Designing an antibody Fv against a DUF6922 protein

The target is a DUF6922 domain-containing protein from Bacteroidota, possibly just one domain of it.

Target sequence: MKNKDENSKKDIQEEKLSPDISLLRSAVFWDTDINKIDWQKQKRAVIQRVFERGNDFERDVITHFYGSETINRILNEL

Starting Fv, numbered sequentially along the heavy (H:) and light (L:) chains, with unprefixed residues below belonging to the target: VH: EVQLVESGGGLVQPGGSLRLSCAASGFSLNDYYMHWVRQAPGKGLEWVAVVLVILGLTNYADSVKGRFTISADTSKNTAYLQMNSLRAEDTAVYYCSRRDRYSDVGLDYWGQGTLVTVSS VL: DIQMTQSPSSLSASVGDRVTITCRASQDIGDNLAWYQQKPGKAPKLLIYSASTLQSGVPSRFSGSRSGTDFTLTISSLQPEDFATYYCQQYDYGSRVYTFGQGTKVEIK

A model of the two together, with the target as the first chain:
């Protein structure tokens, strides 16, 4: 039981640098190399692109990555 | 052949708990959103919960939020609905259903349903 | 929350009749609407998705259309097997809530 609590703390402390890009079609990002995207600096452009050209699953993938608060804030600004 | 089989329904007193199971065959849960939809006797359909299995993302109807938990076990290809703090209003047939994660289709396959009765 | 107002709640019709059932969404949901058929003691069956796309295996006498937030299910020539209850459901991504209409029972006259 104690080992699960330690693992949960470690998972909470680490930030992911990118979503699982294997779940995003390259066609959504036709004009760039998906492996070279700076997911933090370019988050507004990524969110706009995926919500304009992605499917519902891809929207869920980036919402999982950025968090609902960030997604809602950025979409309200557009 | 695609099949969804619900189980775990029964009679329970108010405040009690039940866990419903939805055993899937003929497809992988990881390719789908899994839904629970209920229907009280003589009433219409009410959406209850959804899980996007591959990411573990969930959402719930306001009427069950905080009391019900949807989950999935991909090793058993089975979705679950944990129902706690049950109320008389939760009496219904509970259906599981699926939605393709790759397209904007509706709920294309449904199980036969399992009856939950919440009564003193 | 998005509310779906379905009408009528019931109707009586004869075999061969043209039947029309409507749903109105309380806000714009685009084409994100499905129609289901349910017979007594059975699970619902998907008829139409994306407002107007016929599900595989569904007879062509069923059709769907949208005008703004108003959605229509039409049965062009009612058959004996079509006596059932029909439900609309919205699945607009922004809501993440999958609201059903109240249902329309189609009975034999």
């Amino acid at each position: 039981m104690k080992n699960k609590d330690e693992n949960s703390k470690k998972d909470i402390q680490e930030e992911k640098l990118s979503p699982d890009i294997s779940l995003l079609r390259s066609a959504v990002f036709w004009d760039t190399d998906i492996n070279k995207i700076d997911w933090q600096k370019q988050k507004r452009a990524v969110i706009q692109r995926v919500f304009e050209r992605g499917n519902d699953f891809e929207r869920d993938v980036i919402t999982h990555f950025y968090g609902s608060e960030t997604i809602n804030r950025i979409l309200n600004e557009l | 052949e695609v099949q969804l089989v619900e189980s775990g329904g029964g009679l329970v007193q108010p405040g009690g708990s039940l866990r419903l199971s939805c055993a899937a065959s003929g497809f992988s849960l990881n390719d789908y959103y899994m839904h629970w939809v209920r229907q009280a006797p003589g009433k219409g359909l009410e959406w209850v919960a959804v899980v996007l299995v591959i990411l573990g993302l969930t959402n719930y109807a306001d009427s069950v939020k905080g009391r019900f938990t949807i989950s999935a076990d991909t090793s058993k290809n089975t979705a679950y609905l944990q129902m706690n703090s049950l109320r008389a209003e939760d009496t219904a047939v509970y259906y599981c259903s699926r939605r393709d994660r790759y397209s904007d289709v509706g709920l294309d396959y449904w199980g036969q349903g399992t009856l939950v009765t919440v009564s003193s | 929350d998005i509310q779906m107002t379905q009408s009528p709640s019931s109707l009586s019709a004869s075999v061969g009749d043209r039947v029309t059932i409507t749903c109105r969404a309380s806000q714009d949901i685009g084409d994100n609407l499905a129609w289901y058929q349910q017979k007594p003691g059975k699970a619902p069956k998907l008829l139409i998705y994306s407002a107007s796309t016929l599900q595989s295996g569904v007879p062509s006498r069923f059709s769907g259309s949208r005008s703004g937030t108003d959605f229509t299910l039409t049965i062009s020539s009612l058959q004996p097997e079509d006596f059932a209850t029909y439900y609309c459901q919205q699945y607009d991504y922004g809501s993440r809530v999958y609201t059903f209409g109240q249902g329309t029972k189609v009975e034999i006259k």

All structures and binding effects here are computed predictions, not measurements.

1. Is L:Y93N positive, negative or null for affinity? Strongly negative, the prediction says. In the starting design, our first baseline, this CDR-L3 tyrosine lies against F51, D56, R59 and D60, hydrogen-bonding to the D60 side chain and the backbone of R59 and D60. With asparagine, no reliable binding arrangement emerges. A small amide probably cannot replace the ring's broad surface.

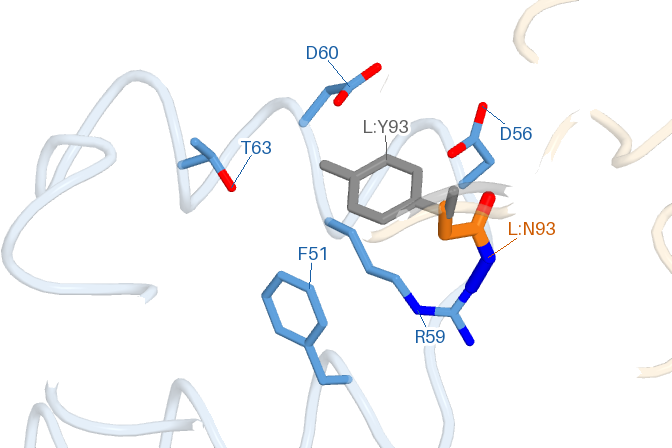
L:Y93N near F51, D56, R59, D60 and T63, with the old side chain gray, the new one orange and target residues blue. Each close-up shows one of several predicted models, with close polar atoms joined by dashes; the discussion ignores those that don't recur across predictions.

2. If H:Y33N went into the binder, would the complex be more or less stable? Much less stable, as modelled. This CDR-H1 tyrosine touches D60 and hydrogen-bonds to it, whereas the variant has no dependable placement. Asparagine can donate hydrogen bonds too, but is probably too short here.

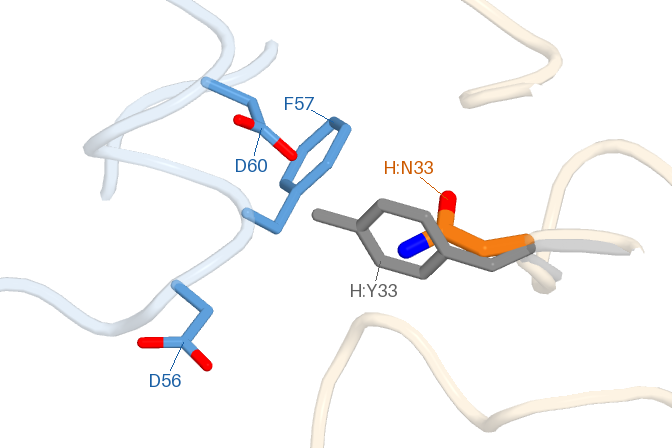
H:Y33N overlaid on the baseline pose, with D56, F57 and D60.

3. Should we expect H:L52T + L:Y93V to boost binding? No, expect a steep decline. H:L52, in CDR-H2, rests against F57 and D60. Both changes shrink a contacting side chain, and valine cannot make the tyrosine's hydrogen bonds. The complex becomes uncertain, though neither change can be blamed alone.

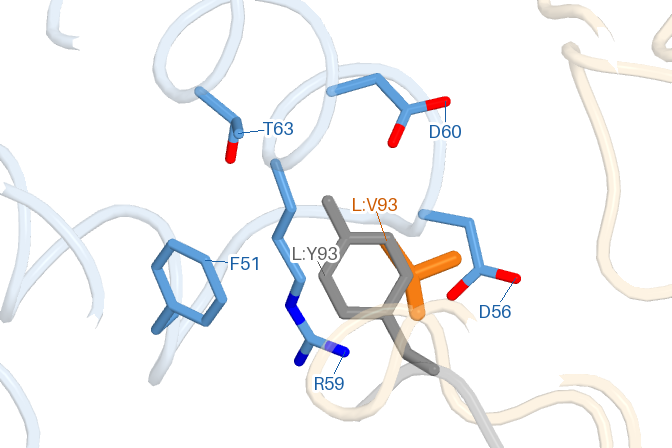
L:Y93V with F51, D56, R59, D60 and T63.

4. Does H:L55P + L:Y93I gain or lose affinity? It is predicted to lose a great deal, leaving no trustworthy pose. H:L55 normally covers V61 and H64. Proline may distort CDR-H2, while isoleucine offers L:93 neither a ring nor a donor. Either could be responsible.

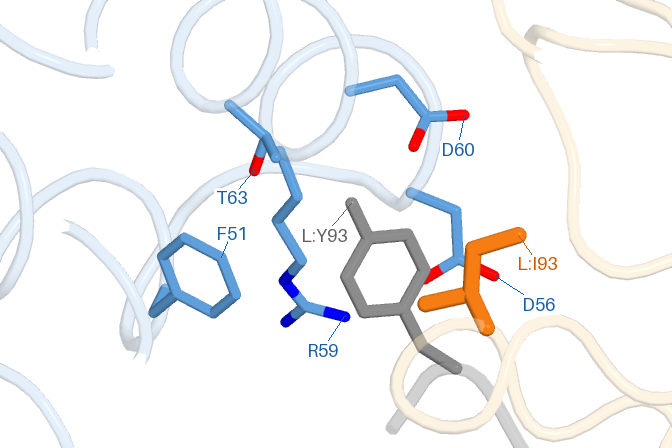
L:Y93I overlaid on the baseline pose, with F51, D56, R59, D60 and T63.

5. How does H:L57M rate for affinity? Positive, most likely. Leucine and methionine at this CDR-H2 position both contact D60 and H64, so the contacts alone do not explain the gain. The flexible, unbranched chain may fit the helix surface better. This variant becomes the baseline.

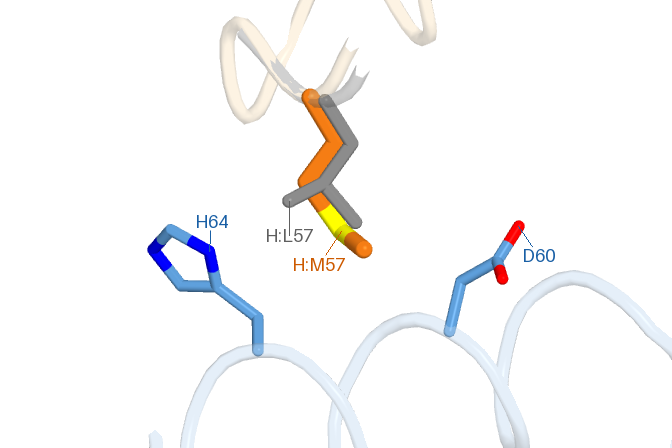
H:L57M with D60 and H64.

6. Would H:L55Y make the complex more or less stable? Less stable, by prediction. Tyrosine keeps leucine's contacts with V61 and H64, but H:I54 leaves F57, and L:Y93 loses both its F51 contact and its hydrogen bond to the D60 side chain. The bulkier ring seems to nudge the binder out of position.

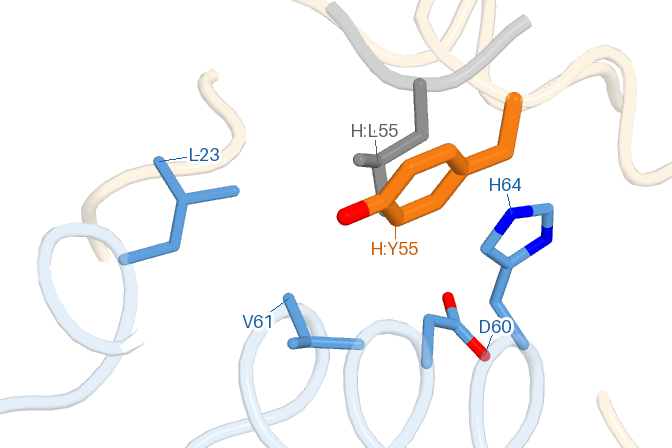
H:L55Y with L23, D60, V61 and H64.

7. Is a boost likely from H:L52Q + H:Y102W? No, expect about the same binding. Glutamine keeps F57 but gives up D60, and either ring at H:102 in CDR-H3 only grazes N55. Meanwhile H:L55 picks up F57 and D60, and H:D104 forms a salt bridge with R59. Gains and losses may cancel, and the baseline stands.

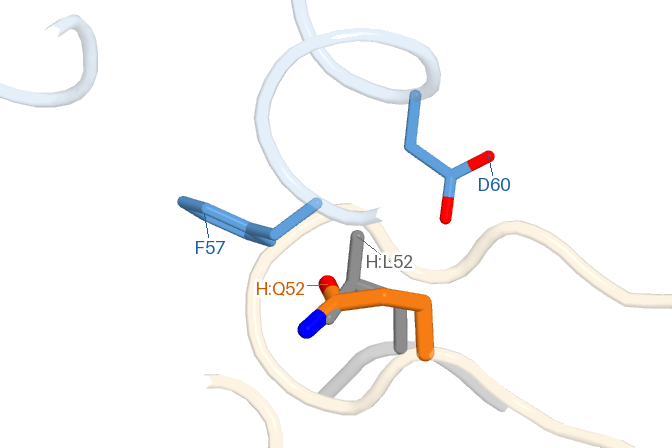
H:L52Q with F57 and D60.

8. Does the L:Y91N variant gain or lose affinity? It loses affinity in the model. This CDR-L3 tyrosine only brushes D56, and asparagine makes no lasting contact. However, L:Y93 also loses its packing against D60 and hydrogen bonds to D60 and T63, suggesting that L:Y91 helps hold the loop in shape.

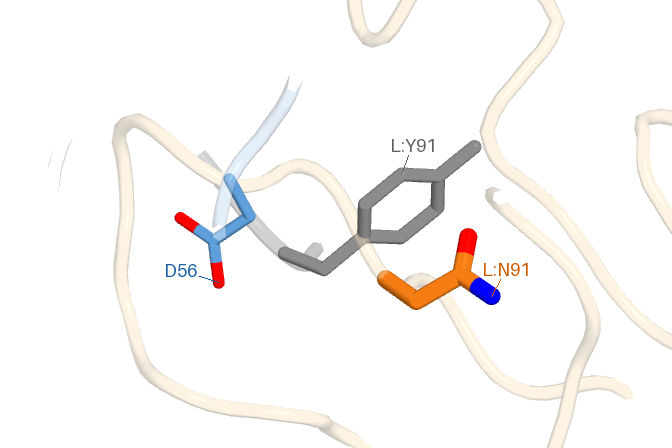
L:Y91N with D56.

9. Would you rate L:G94Y positive, negative or null? Strongly positive, most likely. Glycine at this CDR-L3 position has no consistent contact, whereas tyrosine settles against F51. The ring probably buries hydrophobic surface that was going unused. The change joins H:L57M in the baseline.

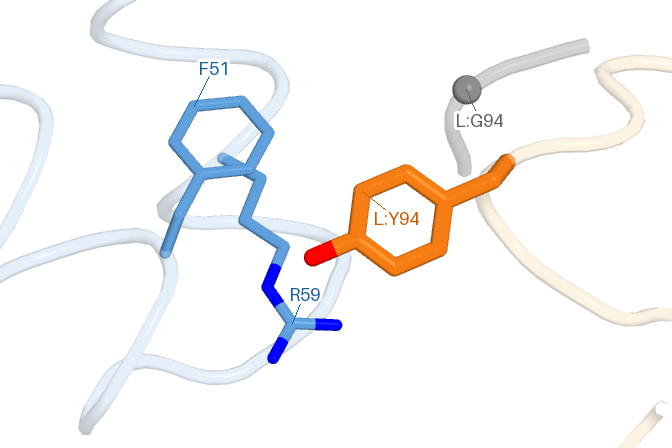
L:G94Y with F51 and R59.

10. With L:R96N, is the complex more or less stable? Far less stable, as computed. This CDR-L3 arginine forms a salt bridge with D60. Asparagine lacks both its charge and its reach, which may be why no convincing complex forms.

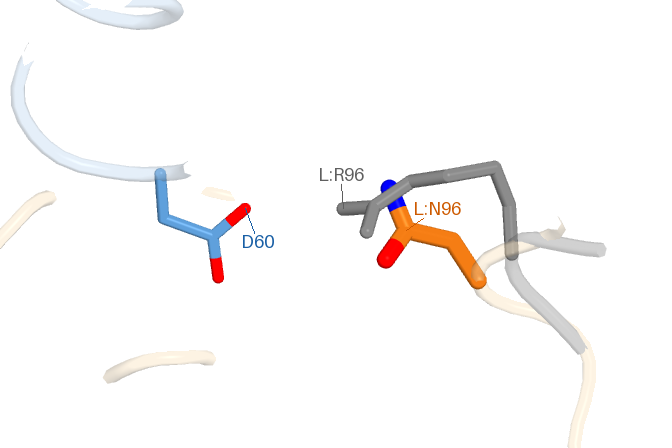
L:R96N overlaid on the baseline pose, with D60.

11. Should H:L55T + L:R96I improve binding? No, a large decline is expected, with the binder's position unresolved. Threonine offers V61 and H64 less hydrophobic surface, and isoleucine cannot pair with the charge of D60. The previous variant suggests that losing arginine could suffice, but the effects are not separated.

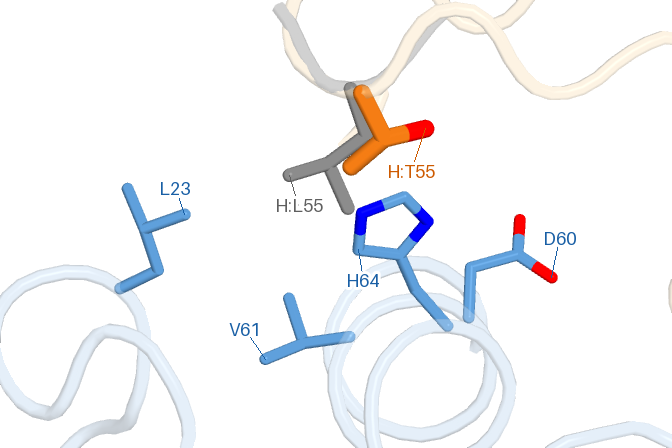
H:L55T overlaid on the baseline pose, with L23, D60, V61 and H64.

12. Does L:R96P gain or lose affinity? It loses heavily in the prediction, again without a credible pose. Proline removes the D60 salt bridge and may also bend the loop unfavorably.

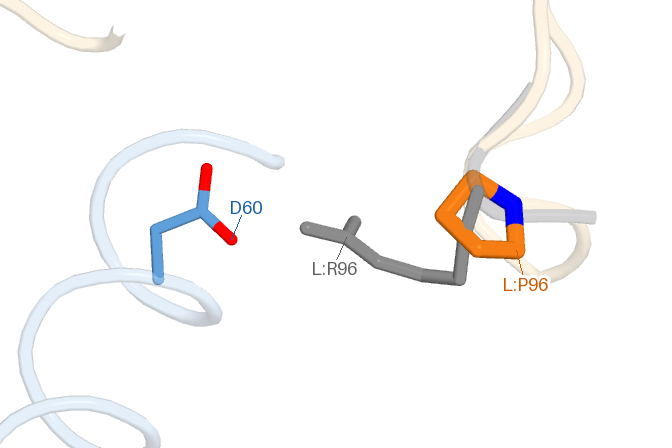
L:R96P overlaid on the baseline pose, with D60.

13. Is L:R96M positive, negative or null for affinity? Negative, most likely, though less severely than the other replacements here. Methionine lies against D60 without a salt bridge. H:R99 now pairs with D56 and H:L55 reaches L23, while H:L52 loses D60, H:M57 loses T63 and L:Y93 loses D56. A long chain apparently preserves some fit but cannot make up for the charge, so arginine stays.

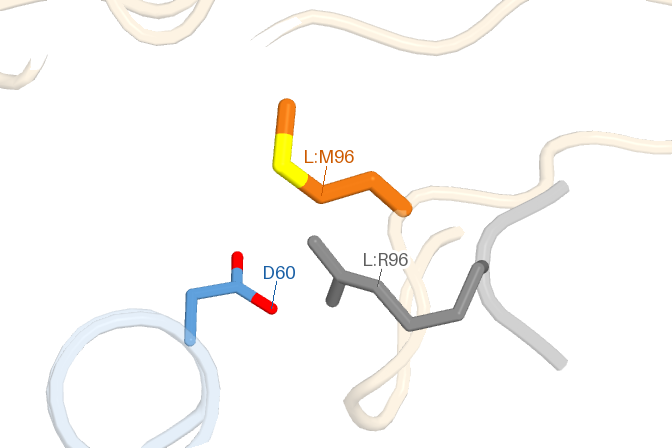
L:R96M with D60, the old binder overlaid on the new pose.

14. If H:Y33N went into the present baseline, would the complex be more or less stable? Much less stable, the model again says. The tyrosine's hydrogen bond to D60 is removed, and no secure placement remains. H:L57M and L:G94Y evidently do not compensate.

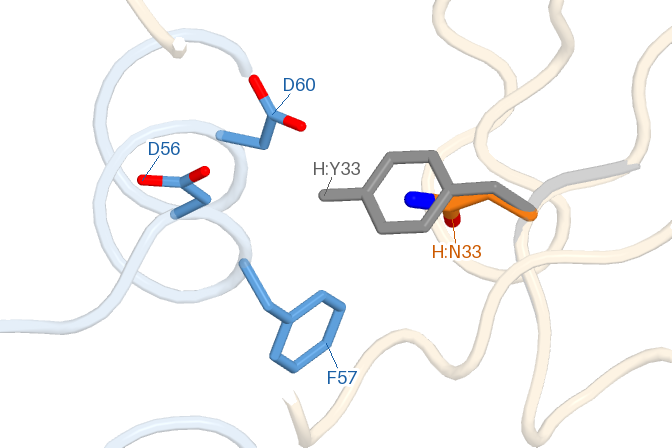
H:Y33N overlaid on the baseline pose, with D56, F57 and D60.

15. Should we expect L:Y93F + L:Y94E to boost binding? No, expect a sharp decline. Phenylalanine still covers F51, D56, R59 and D60 but, lacking the hydroxyl, loses the hydrogen bonds to D60. Glutamate abandons F51 and brings negative charge toward an already acidic patch. Both plausibly hurt, in unknown proportions.

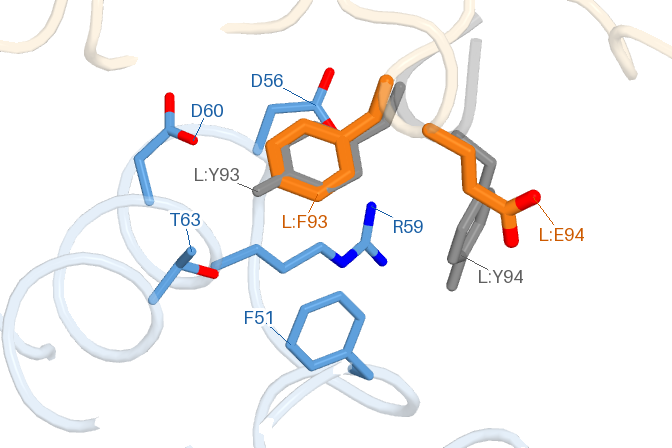
L:Y93F + L:Y94E with F51, D56, R59, D60 and T63.

16. Does H:I54L + L:Y93H gain or lose affinity? It is predicted to lose substantially. Leucine at H:54 in CDR-H2 keeps F57 and adds L23. Histidine retains D56 and R59 and hydrogen-bonds to the latter, but no longer engages F51 or D60. The smaller ring is the likelier culprit, though it was not tested alone.

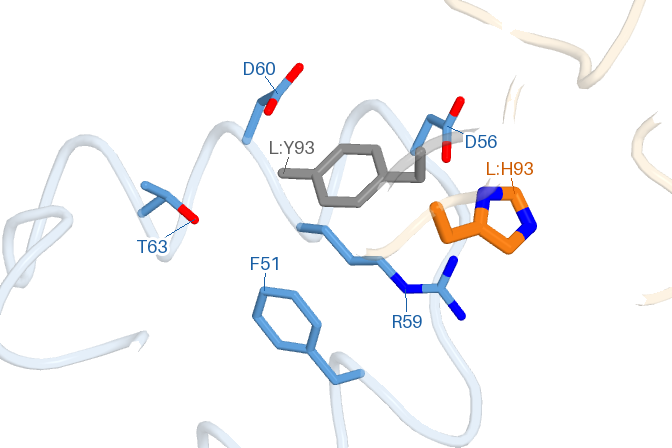
L:Y93H with F51, D56, R59, D60 and T63.

17. How does H:L52I + L:Y93W rate for affinity? Positive, most likely. Isoleucine preserves the contacts with F57 and D60. Tryptophan spans F51, D56 and R59 and still hydrogen-bonds to the D60 side chain, though it loses the packing and backbone bond there. H:Y33 gains F57, and H:L55 gains F57 and D60. A large ring with a donor appears to suit L:93, but the credit belongs to the pair, and both changes are kept.

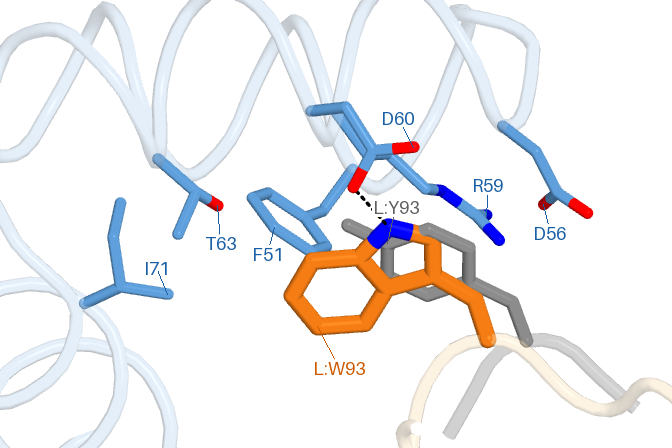
L:Y93W with F51, D56, R59, D60, T63 and I71.

The best design carries H:L52I + H:L57M + L:Y93W + L:G94Y. It is predicted to bind far better than the start, with a confidently modelled interface.

Final sequence: VH: EVQLVESGGGLVQPGGSLRLSCAASGFSLNDYYMHWVRQAPGKGLEWVAVVIVILGMTNYADSVKGRFTISADTSKNTAYLQMNSLRAEDTAVYYCSRRDRYSDVGLDYWGQGTLVTVSS VL: DIQMTQSPSSLSASVGDRVTITCRASQDIGDNLAWYQQKPGKAPKLLIYSASTLQSGVPSRFSGSRSGTDFTLTISSLQPEDFATYYCQQYDWYSRVYTFGQGTKVEIK

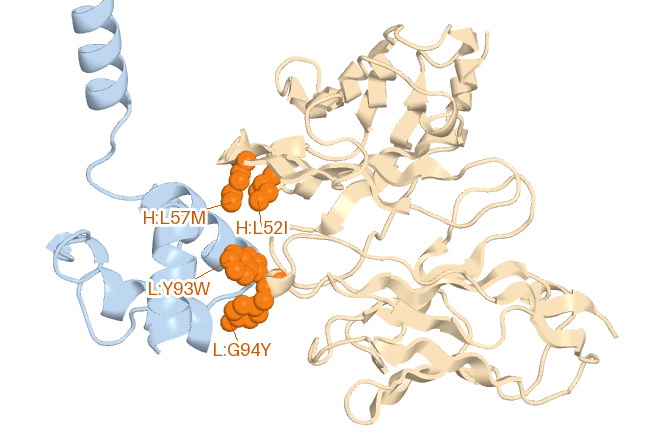
The whole final complex, with the target pale blue, the binder pale orange and side chains that differ from the start as orange spheres.

The predictions favor a binder built around D60, on a largely helical face of the target. That aspartate takes a salt bridge from L:R96 and hydrogen bonds from H:Y33 and a large aromatic donor at L:93, either tyrosine or tryptophan. Beside it, F51 favors another ring at L:94, where tyrosine gave the largest gain and ultimately reaches L75 too. L:Y91 is worth keeping, probably as loop support.

On the heavy chain, the predictions favor medium-sized hydrophobic side chains: H:I52, H:I54 and H:L55 over F57, with H:L55 extending to V61 and H64, and H:M57 against D60, T63 and H64. CDR-H3 adds H:R101 against F57 and a salt bridge from H:R99 to D56, though neither position was varied.

They argue against shortening H:Y33 or L:Y91, removing the charge at L:96, or placing tyrosine at H:55. Every variant with a small, aliphatic or donor-free side chain at L:93 also fared poorly, although most carried a second change.